User: The target is the [NiFe]-hydrogenase assembly chaperone HybE from Betaproteobacteria.

Target sequence: MAELLRDDPTGRLESAFTRIWKTRMAGLPFLNERLRVEAVGFRAWEGQWLGALVTPWFVNLVLTPGEGEWVALGAGGERIVTLPAGGFRFVSGHDAQIGEYHACSLFSPAQGFEDHETARAVAAASLEALFDDGNDAKARAAEAPPPAPVSRRDFIRGRFSGPGHVDRG

Starting minibinder: SMRKKILKLFLKEHRIVAVAYNEGRSKDLGKLLDIQRYTKAVVKLVIPDEDIREELYDLIDRIAASGYEEGKRLLEEANRVVDR

Modelled complex:
């Protein structure tokens, strides 16, 4: 990769995804035309930038490089990011204007939002919810979990219903 | 309230993802697990009463295993619980 872009990614994300909207996504039937592209709530977190991105076709959490270490995953790479609320799967994406970023899908497609204000509120609340377990999760955030697999074994009867819980809930 | 509305949107998305997976239209178990975990995190944020939270966690787990009709029924029940 070229030099890491380490500043607040808000403008770059909005510019890049607006371009994508108006070019590659234009006219697709799953677009929610009541929404626009907005980067929401980006903040520095553990040497990276963490925020949410609202578009007419998704609401995602996004991590981009900051002042700390950035582990490049390459196309299709995945990692589990440990946040106070638990471990969440982020998938590597790339755009020439942004560089590599890691994203966690919350809503895809975004057709259920009545307006952009609601989608923005969902994005903001998602970020707040991730940090709303400030006792044990914060203490465990430095612990890097292994890449989280969706295992075929977890699909075996009965275990399928209880993800990160156990059957197992 | 806006927070309860947000929680209902997460519950709705969770049911959609769960039903698609359980009925074979989706193979992405990771997406189901992610939205389930997020929905529970939003319950914790929005719902201060521990007994109500536990009731919603149980309903969310049951939605995760549901098909179309059962998922619809469970979502309606969960929405009523949110409004208590």
């Amino acid at each position: 990769m070229a030099e890491l872009l380490r500043d607040d990614p808000t403008g770059r994300l909005e510019s890049a995804f607006t371009r994508i909207w108006k070019t590659r996504m234009a006219g697709l039937p799953f677009l929610n035309e009541r929404l626009r592209v907005e980067a929401v709530g980006f903040r520095a977190w553990e040497g990276q930038w963490l925020g949410a991105l609202v578009t007419p076709w998704f609401v995602n959490l996004v991590l981009t490089p900051g002042e700390g270490e950035w582990v490049a995953l390459g196309a299709g790479g995945e990692r589990i990011v440990t946040l106070p609320a638990g471990g969440f799967r982020f998938v590597s994406g790339h755009d020439a204007q942004i560089g590599e970023y890691h994203a966690c899908s919350l809503f895809s497609p975004a057709q259920g939002f009545e307006d952009h204000e609601t989608a923005r509120a969902v994005a903001a609340a998602s970020l707040e919810a991730l940090f709303d377990d400030g006792n044990d999760a914060k203490a465990r955030a430095a612990e890097a979990p292994p890449p989280a697999p969706v295992s075929r074994r977890d699909f075996i009867r009965g275990r399928f219903s209880g993800p990160g819980h156990v059957d197992r809930g | 309230s806006m927070r309860k509305k947000i929680l209902k949107l997460f519950l709705k998305e969770h049911r959609i993802v769960a039903v698609a997976y359980n009925e074979g239209r989706s193979k992405d178990l990771g997406k189901l697990l992610d939205i389930q975990r997020y929905t529970k995190a939003v319950v914790k944020l929005v719902i201060p009463d521990e007994d109500i939270r536990e009731e919603l966690y149980d309903l969310i787990d049951r939605i995760a295993a549901s098909g179309y009709e059962e998922g619809k029924r469970l979502l309606e029940e969960a929405n009523r619980v949110v409004d208590r």

Advisor: All structures and effects on binding here are computed, with none measured in an experiment.

User: What does Y38K do? The binder's Tyr38, in helix 2, lies against the target's Leu61, Phe88, Leu106 and Leu130.

Advisor: It is predicted to be very harmful. No reliable binding pose emerges, probably because burying a charge in this hydrophobic patch is costly.

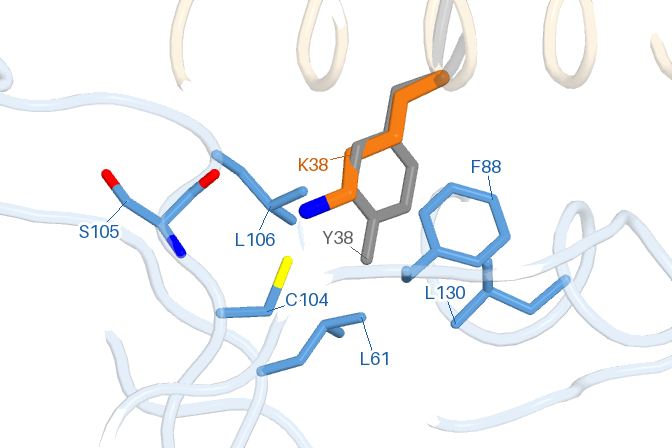
Y38K overlaid on the parent's pose near target Phe88 and Leu106, with the old side chain gray, the new orange and target residues blue. Only one of the repeated predictions is pictured each time, with dashes for its possible hydrogen bonds; a bond that most other predictions lack is treated as absent in the text.

User: And K44Y? Binder Lys44 only grazes the target's Asp132 and Asp133.

Advisor: This is predicted to be strongly deleterious. The model cannot place the variant reliably, which such faint contacts do little to explain.

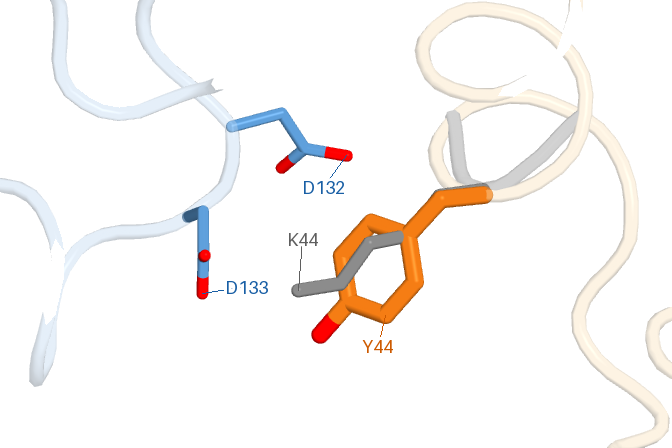
K44Y overlaid on the parent's pose, with target Asp132 and Asp133.

User: In binder helix 1, Phe10 rests on target Phe107 and Val122. What about F10W?

Advisor: The substitution is predicted to be very harmful. The pose becomes uncertain, suggesting that tryptophan is too bulky here.

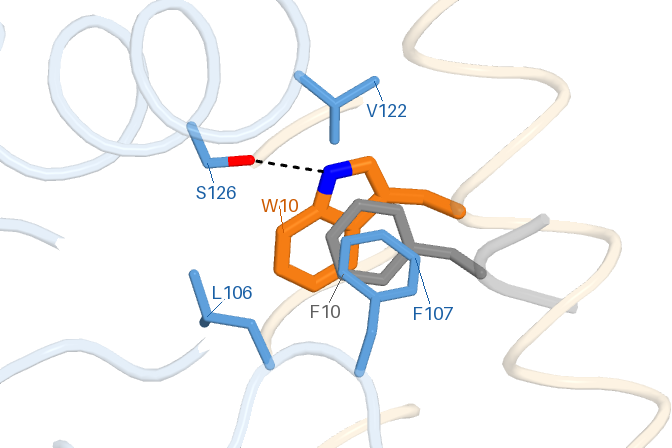
F10W beside target Phe107 and Val122.

User: How does K31R fare? Binder Lys31 hydrogen-bonds to the backbone of target Ser108.

Advisor: It is predicted to be beneficial and becomes the parent. In a shifted pose, Arg31 lies along target Ser105 and bonds to the Leu106 backbone, while binder Leu9 gains target Phe107. Arginine's longer reach may suit this strand.

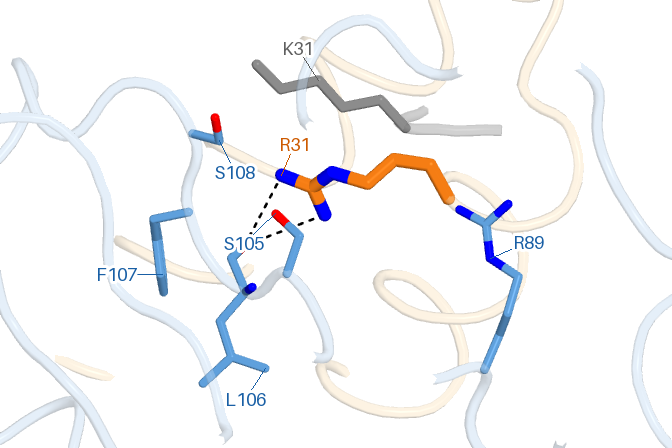
K31R with target Ser105, Leu106 and Ser108.

User: What about D34Y, where binder Asp34 forms a salt bridge with target Arg89?

Advisor: That is predicted to be highly deleterious. No dependable pose remains, plausibly because a bulky ring replaces the charge partner.

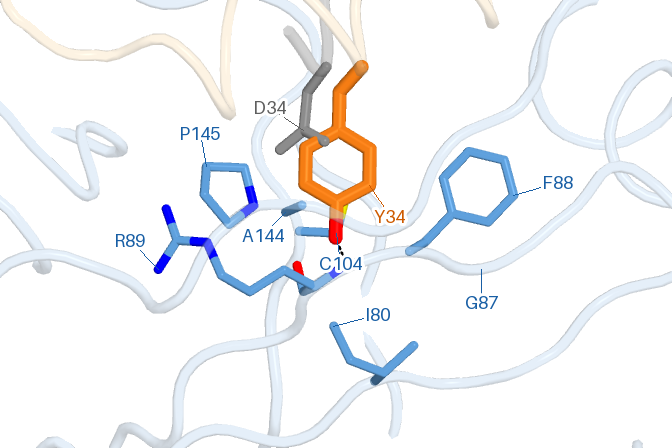
D34Y near target Phe88, Arg89 and Cys104.

User: Suppose K27N, L29G and R31Q come together. Of these binder residues, only Arg31 has steady contacts, with target Ser105 and Leu106.

Advisor: The set is predicted to be harmful. The new residues only brush the target, although binder Asp28 gains a salt bridge to target Arg157. Losing Arg31's hydrogen bond or putting flexible glycine in a helix could be responsible.

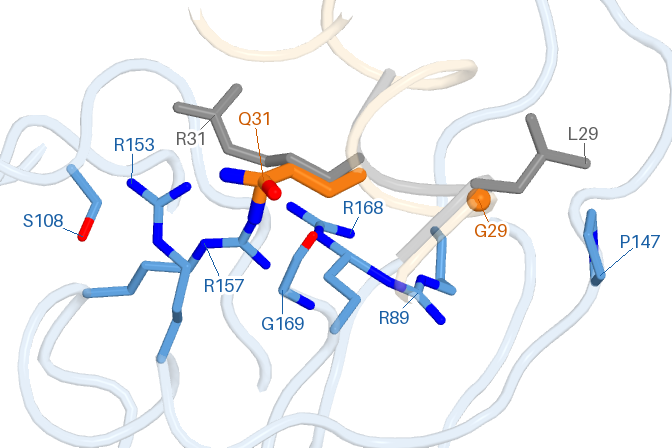
R31Q and L29G with target Arg89, Ser108 and Arg153.

User: And D28W, L29W and A41L? Binder Asp28 pairs with target Arg89, Leu29 has no stable partner, and Ala41 skims target Ala129.

Advisor: Together they are predicted to be helpful, giving a new parent. The pose shifts, with Trp29 against target Pro146, Leu41 against Ala85 and Phe88, and Trp28 hardly reaching Arg89. Added hydrophobic contact is the likely gain, but no single substitution can be credited.

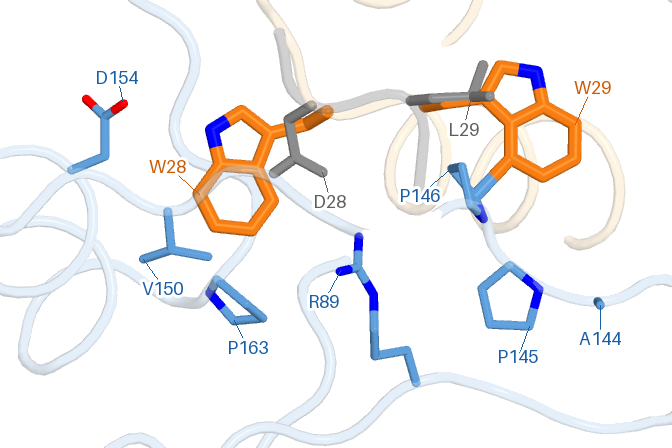
D28W and L29W near target Arg89, Pro145 and Pro146.

User: What does Y38M do? Binder Tyr38 now touches target Leu61, Phe88, Leu106, Ser126 and Leu130, and bonds to the Ser126 backbone.

Advisor: It is predicted to be beneficial and is carried forward. Met38 gives up Leu61 and the hydrogen bond but keeps the rest. As the pose adjusts, binder Asp34 gains the target's Arg89 backbone and Cys104. A flexible, nonpolar side chain may let the helix settle better.

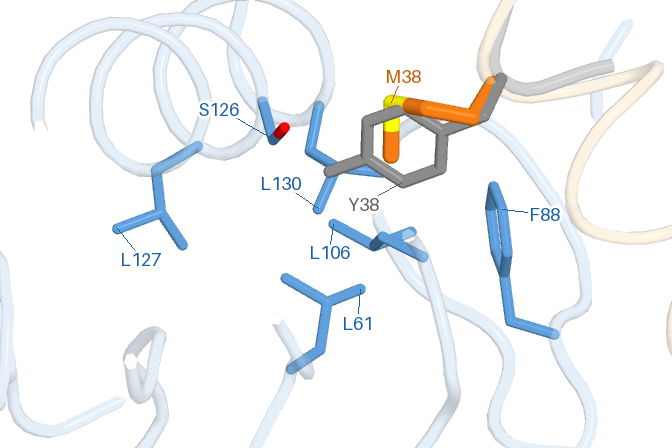
Y38M among target Phe88, Leu106, Ser126 and Leu130.

User: How about I16P, W28I and L33M? Binder Ile16 has no steady target contact, Trp28 grazes target Arg89, and Leu33 meets Pro145.

Advisor: This variant is predicted to be severely deleterious. The pose moves and none of the new residues holds a contact. Proline may disrupt helix 1, though its effect is not isolated.

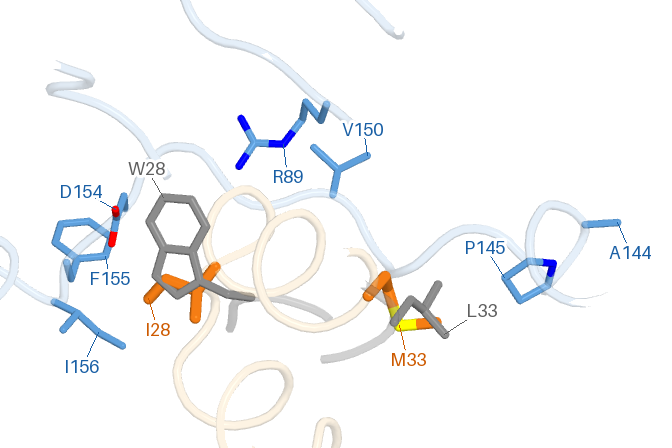
L33M and W28I near target Arg89 and Pro145.

User: What if F10K replaces the binder ring lying against target Phe107 and Val122?

Advisor: It is predicted to be very harmful. The model finds no convincing pose, probably because lysine brings charge to a nonpolar site.

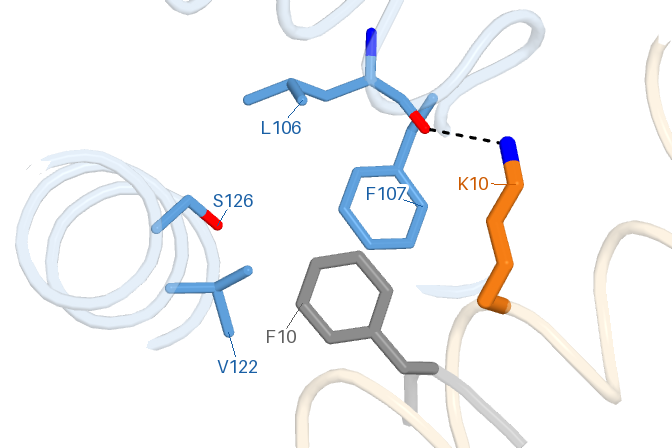
F10K beside target Phe107 and Val122.

User: And R37K? Binder Arg37 bonds to the backbone of target Gly87 and leans on Phe88.

Advisor: The change is predicted to be neutral, so the parent stays. Lys37 keeps both contacts and adds target Ala142, apparently doing the same job.

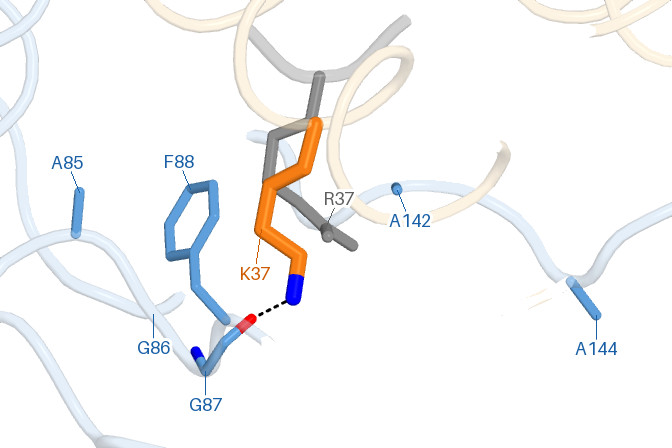
R37K with target Gly87, Phe88 and Ala142.

User: Consider M2R, R3A and K44N. Binder Met2 touches target Ala121, Arg3 pairs with Glu128, and Lys44 now engages Asp132 and the Gly134 backbone.

Advisor: The combination is predicted to be harmless, without improving on the parent. Arg2 makes only faint contact and both salt bridges go. In the shifted pose, Asn44 and the binder's Leu41 backbone bond to target Asn135, which may compensate.

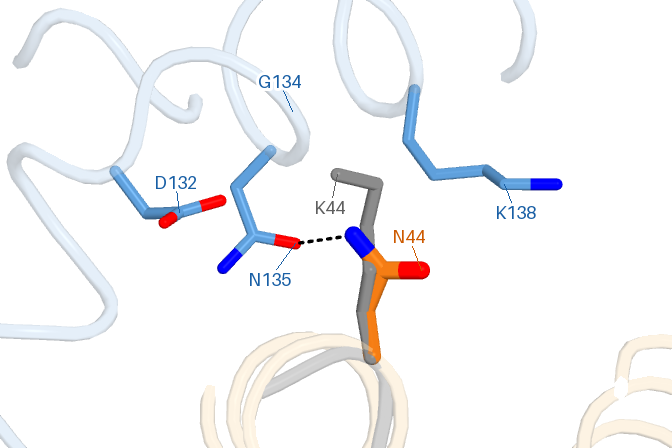
K44N with target Asp132, Gly134 and Asn135, the old binder overlaid on the new pose.

User: What about I6F, R31V and R37I? Binder Ile6 covers target Ala121, Val122 and Ala125, while Arg31 and Arg37 bond to the Leu106 and Gly87 backbones.

Advisor: These are predicted to be strongly deleterious together. Phe6 keeps the same partners, Val31 loses contact, and Ile37 touches target Phe88 and Arg140. Binder Trp28 gains target Gly158 and Arg159, but the lost backbone bonds may matter more.

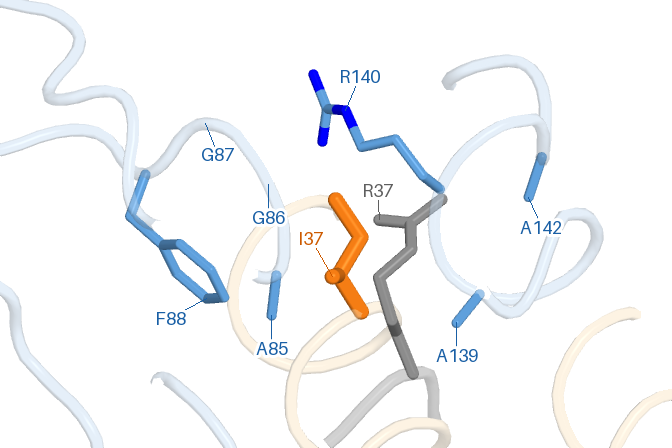
R37I near target Gly87, Phe88 and Arg140.

User: And F10M, E13K and L41F? Binder Phe10 contacts target Phe107 and Val122, Glu13 contacts Phe107 and the Ser108 backbone, and Leu41 meets Ala85.

Advisor: The trio is predicted to be very harmful. The binder docks differently, with Phe41 on target Phe113, Thr118 and Val122, and Met10 and Lys13 scarcely engaged. Helix 1 may have lost its hold around target Phe107.

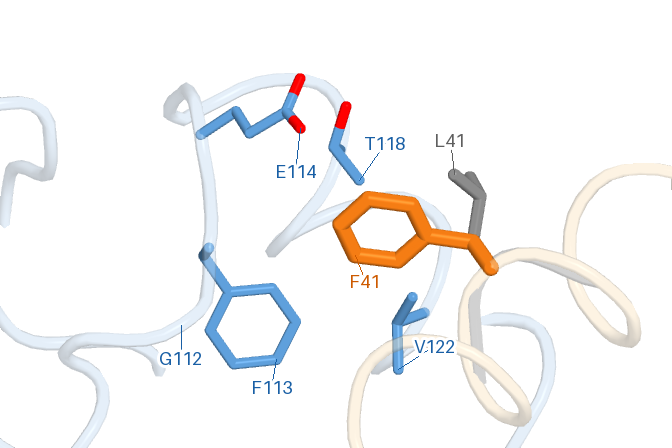
L41F with target Phe113, Thr118 and Val122, the old binder overlaid on the new pose.

User: What does G30A do, where binder Gly30 just reaches target Arg89?

Advisor: It is predicted to be neutral and is not kept. Ala30 rests against that arginine, but a methyl group seems to add little.

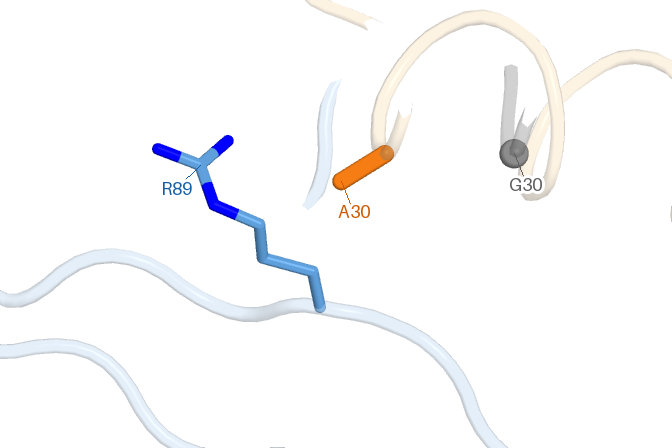
G30A beside target Arg89.

User: How does R37Q fare, given binder Arg37's contacts with target Gly87 and Phe88?

Advisor: This substitution is predicted to be harmless, and the parent is unchanged. Gln37 preserves both contacts despite a shift in pose, suggesting that the hydrogen bond needs no positive charge.

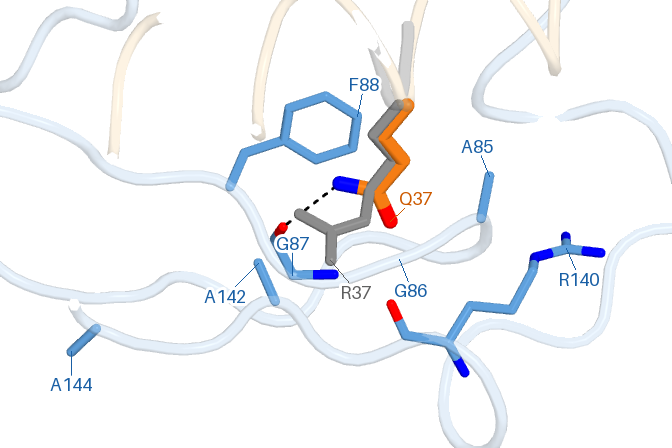
R37Q with target Gly87 and Phe88.

User: And K5R, D34E and R37Y? Binder Lys5 pairs with target Glu114, Asp34 touches Phe88, Arg89 and Cys104, and Arg37 engages Gly87 and Phe88.

Advisor: The variant is predicted to be deleterious. The pose shifts and Arg5 keeps its salt bridge. Glu34 forms one with target Arg89 but loses Phe88 and Cys104, while Tyr37 bonds to the Ala85 backbone instead of Gly87. Either larger side chain might unsettle helix 2.

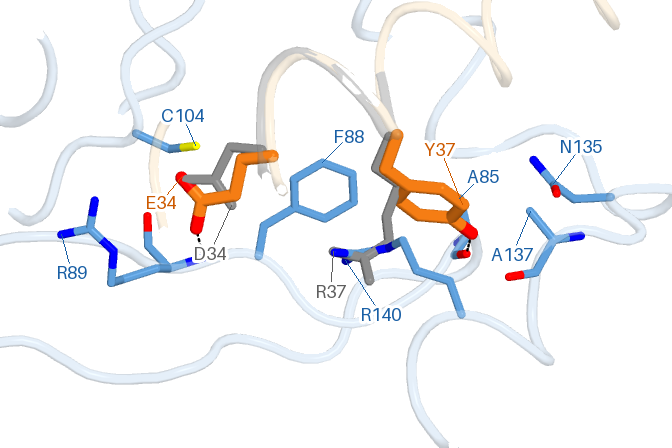
R37Y and D34E near target Ala85, Phe88 and Arg89.

User: Which design is best overall?

Advisor: The one carrying D28W, L29W, K31R, Y38M and A41L. It is predicted to bind far better than the starting design, with a confidently modelled interface.

Its sequence is: SMRKKILKLFLKEHRIVAVAYNEGRSKWWGRLLDIQRMTKLVVKLVIPDEDIREELYDLIDRIAASGYEEGKRLLEEANRVVDR

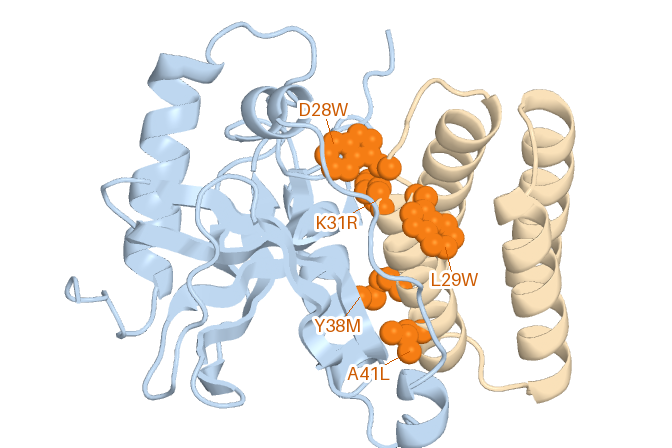
The final complex, with the target pale blue, the binder pale orange and the changed side chains as orange spheres.

User: What does this target want from a binder?

Advisor: The predictions favor two hydrophobic anchors: Phe10 against target Phe107 and Val122, and a flexible, nonpolar Met38 against target Phe88, Leu106 and Leu130. Binder Ile6 and Leu9 extend the first patch. Trp29 by the target's prolines and Leu41 by its Ala85 are favored only as part of a set with Trp28.

Around these anchors, they favor hydrogen bonds to the target's backbone: binder Arg31 to Leu106, a compact Asp34 to Arg89, and arginine, lysine or glutamine at 37 to Gly87. The salt bridges from binder Arg3 and Lys44 appear replaceable.

They disfavor lysine at either anchor, tryptophan at 10, and tyrosine at 34 or 44. Proline within helix 1 and substitutions that give up those backbone bonds also look risky, though that evidence comes from combined changes.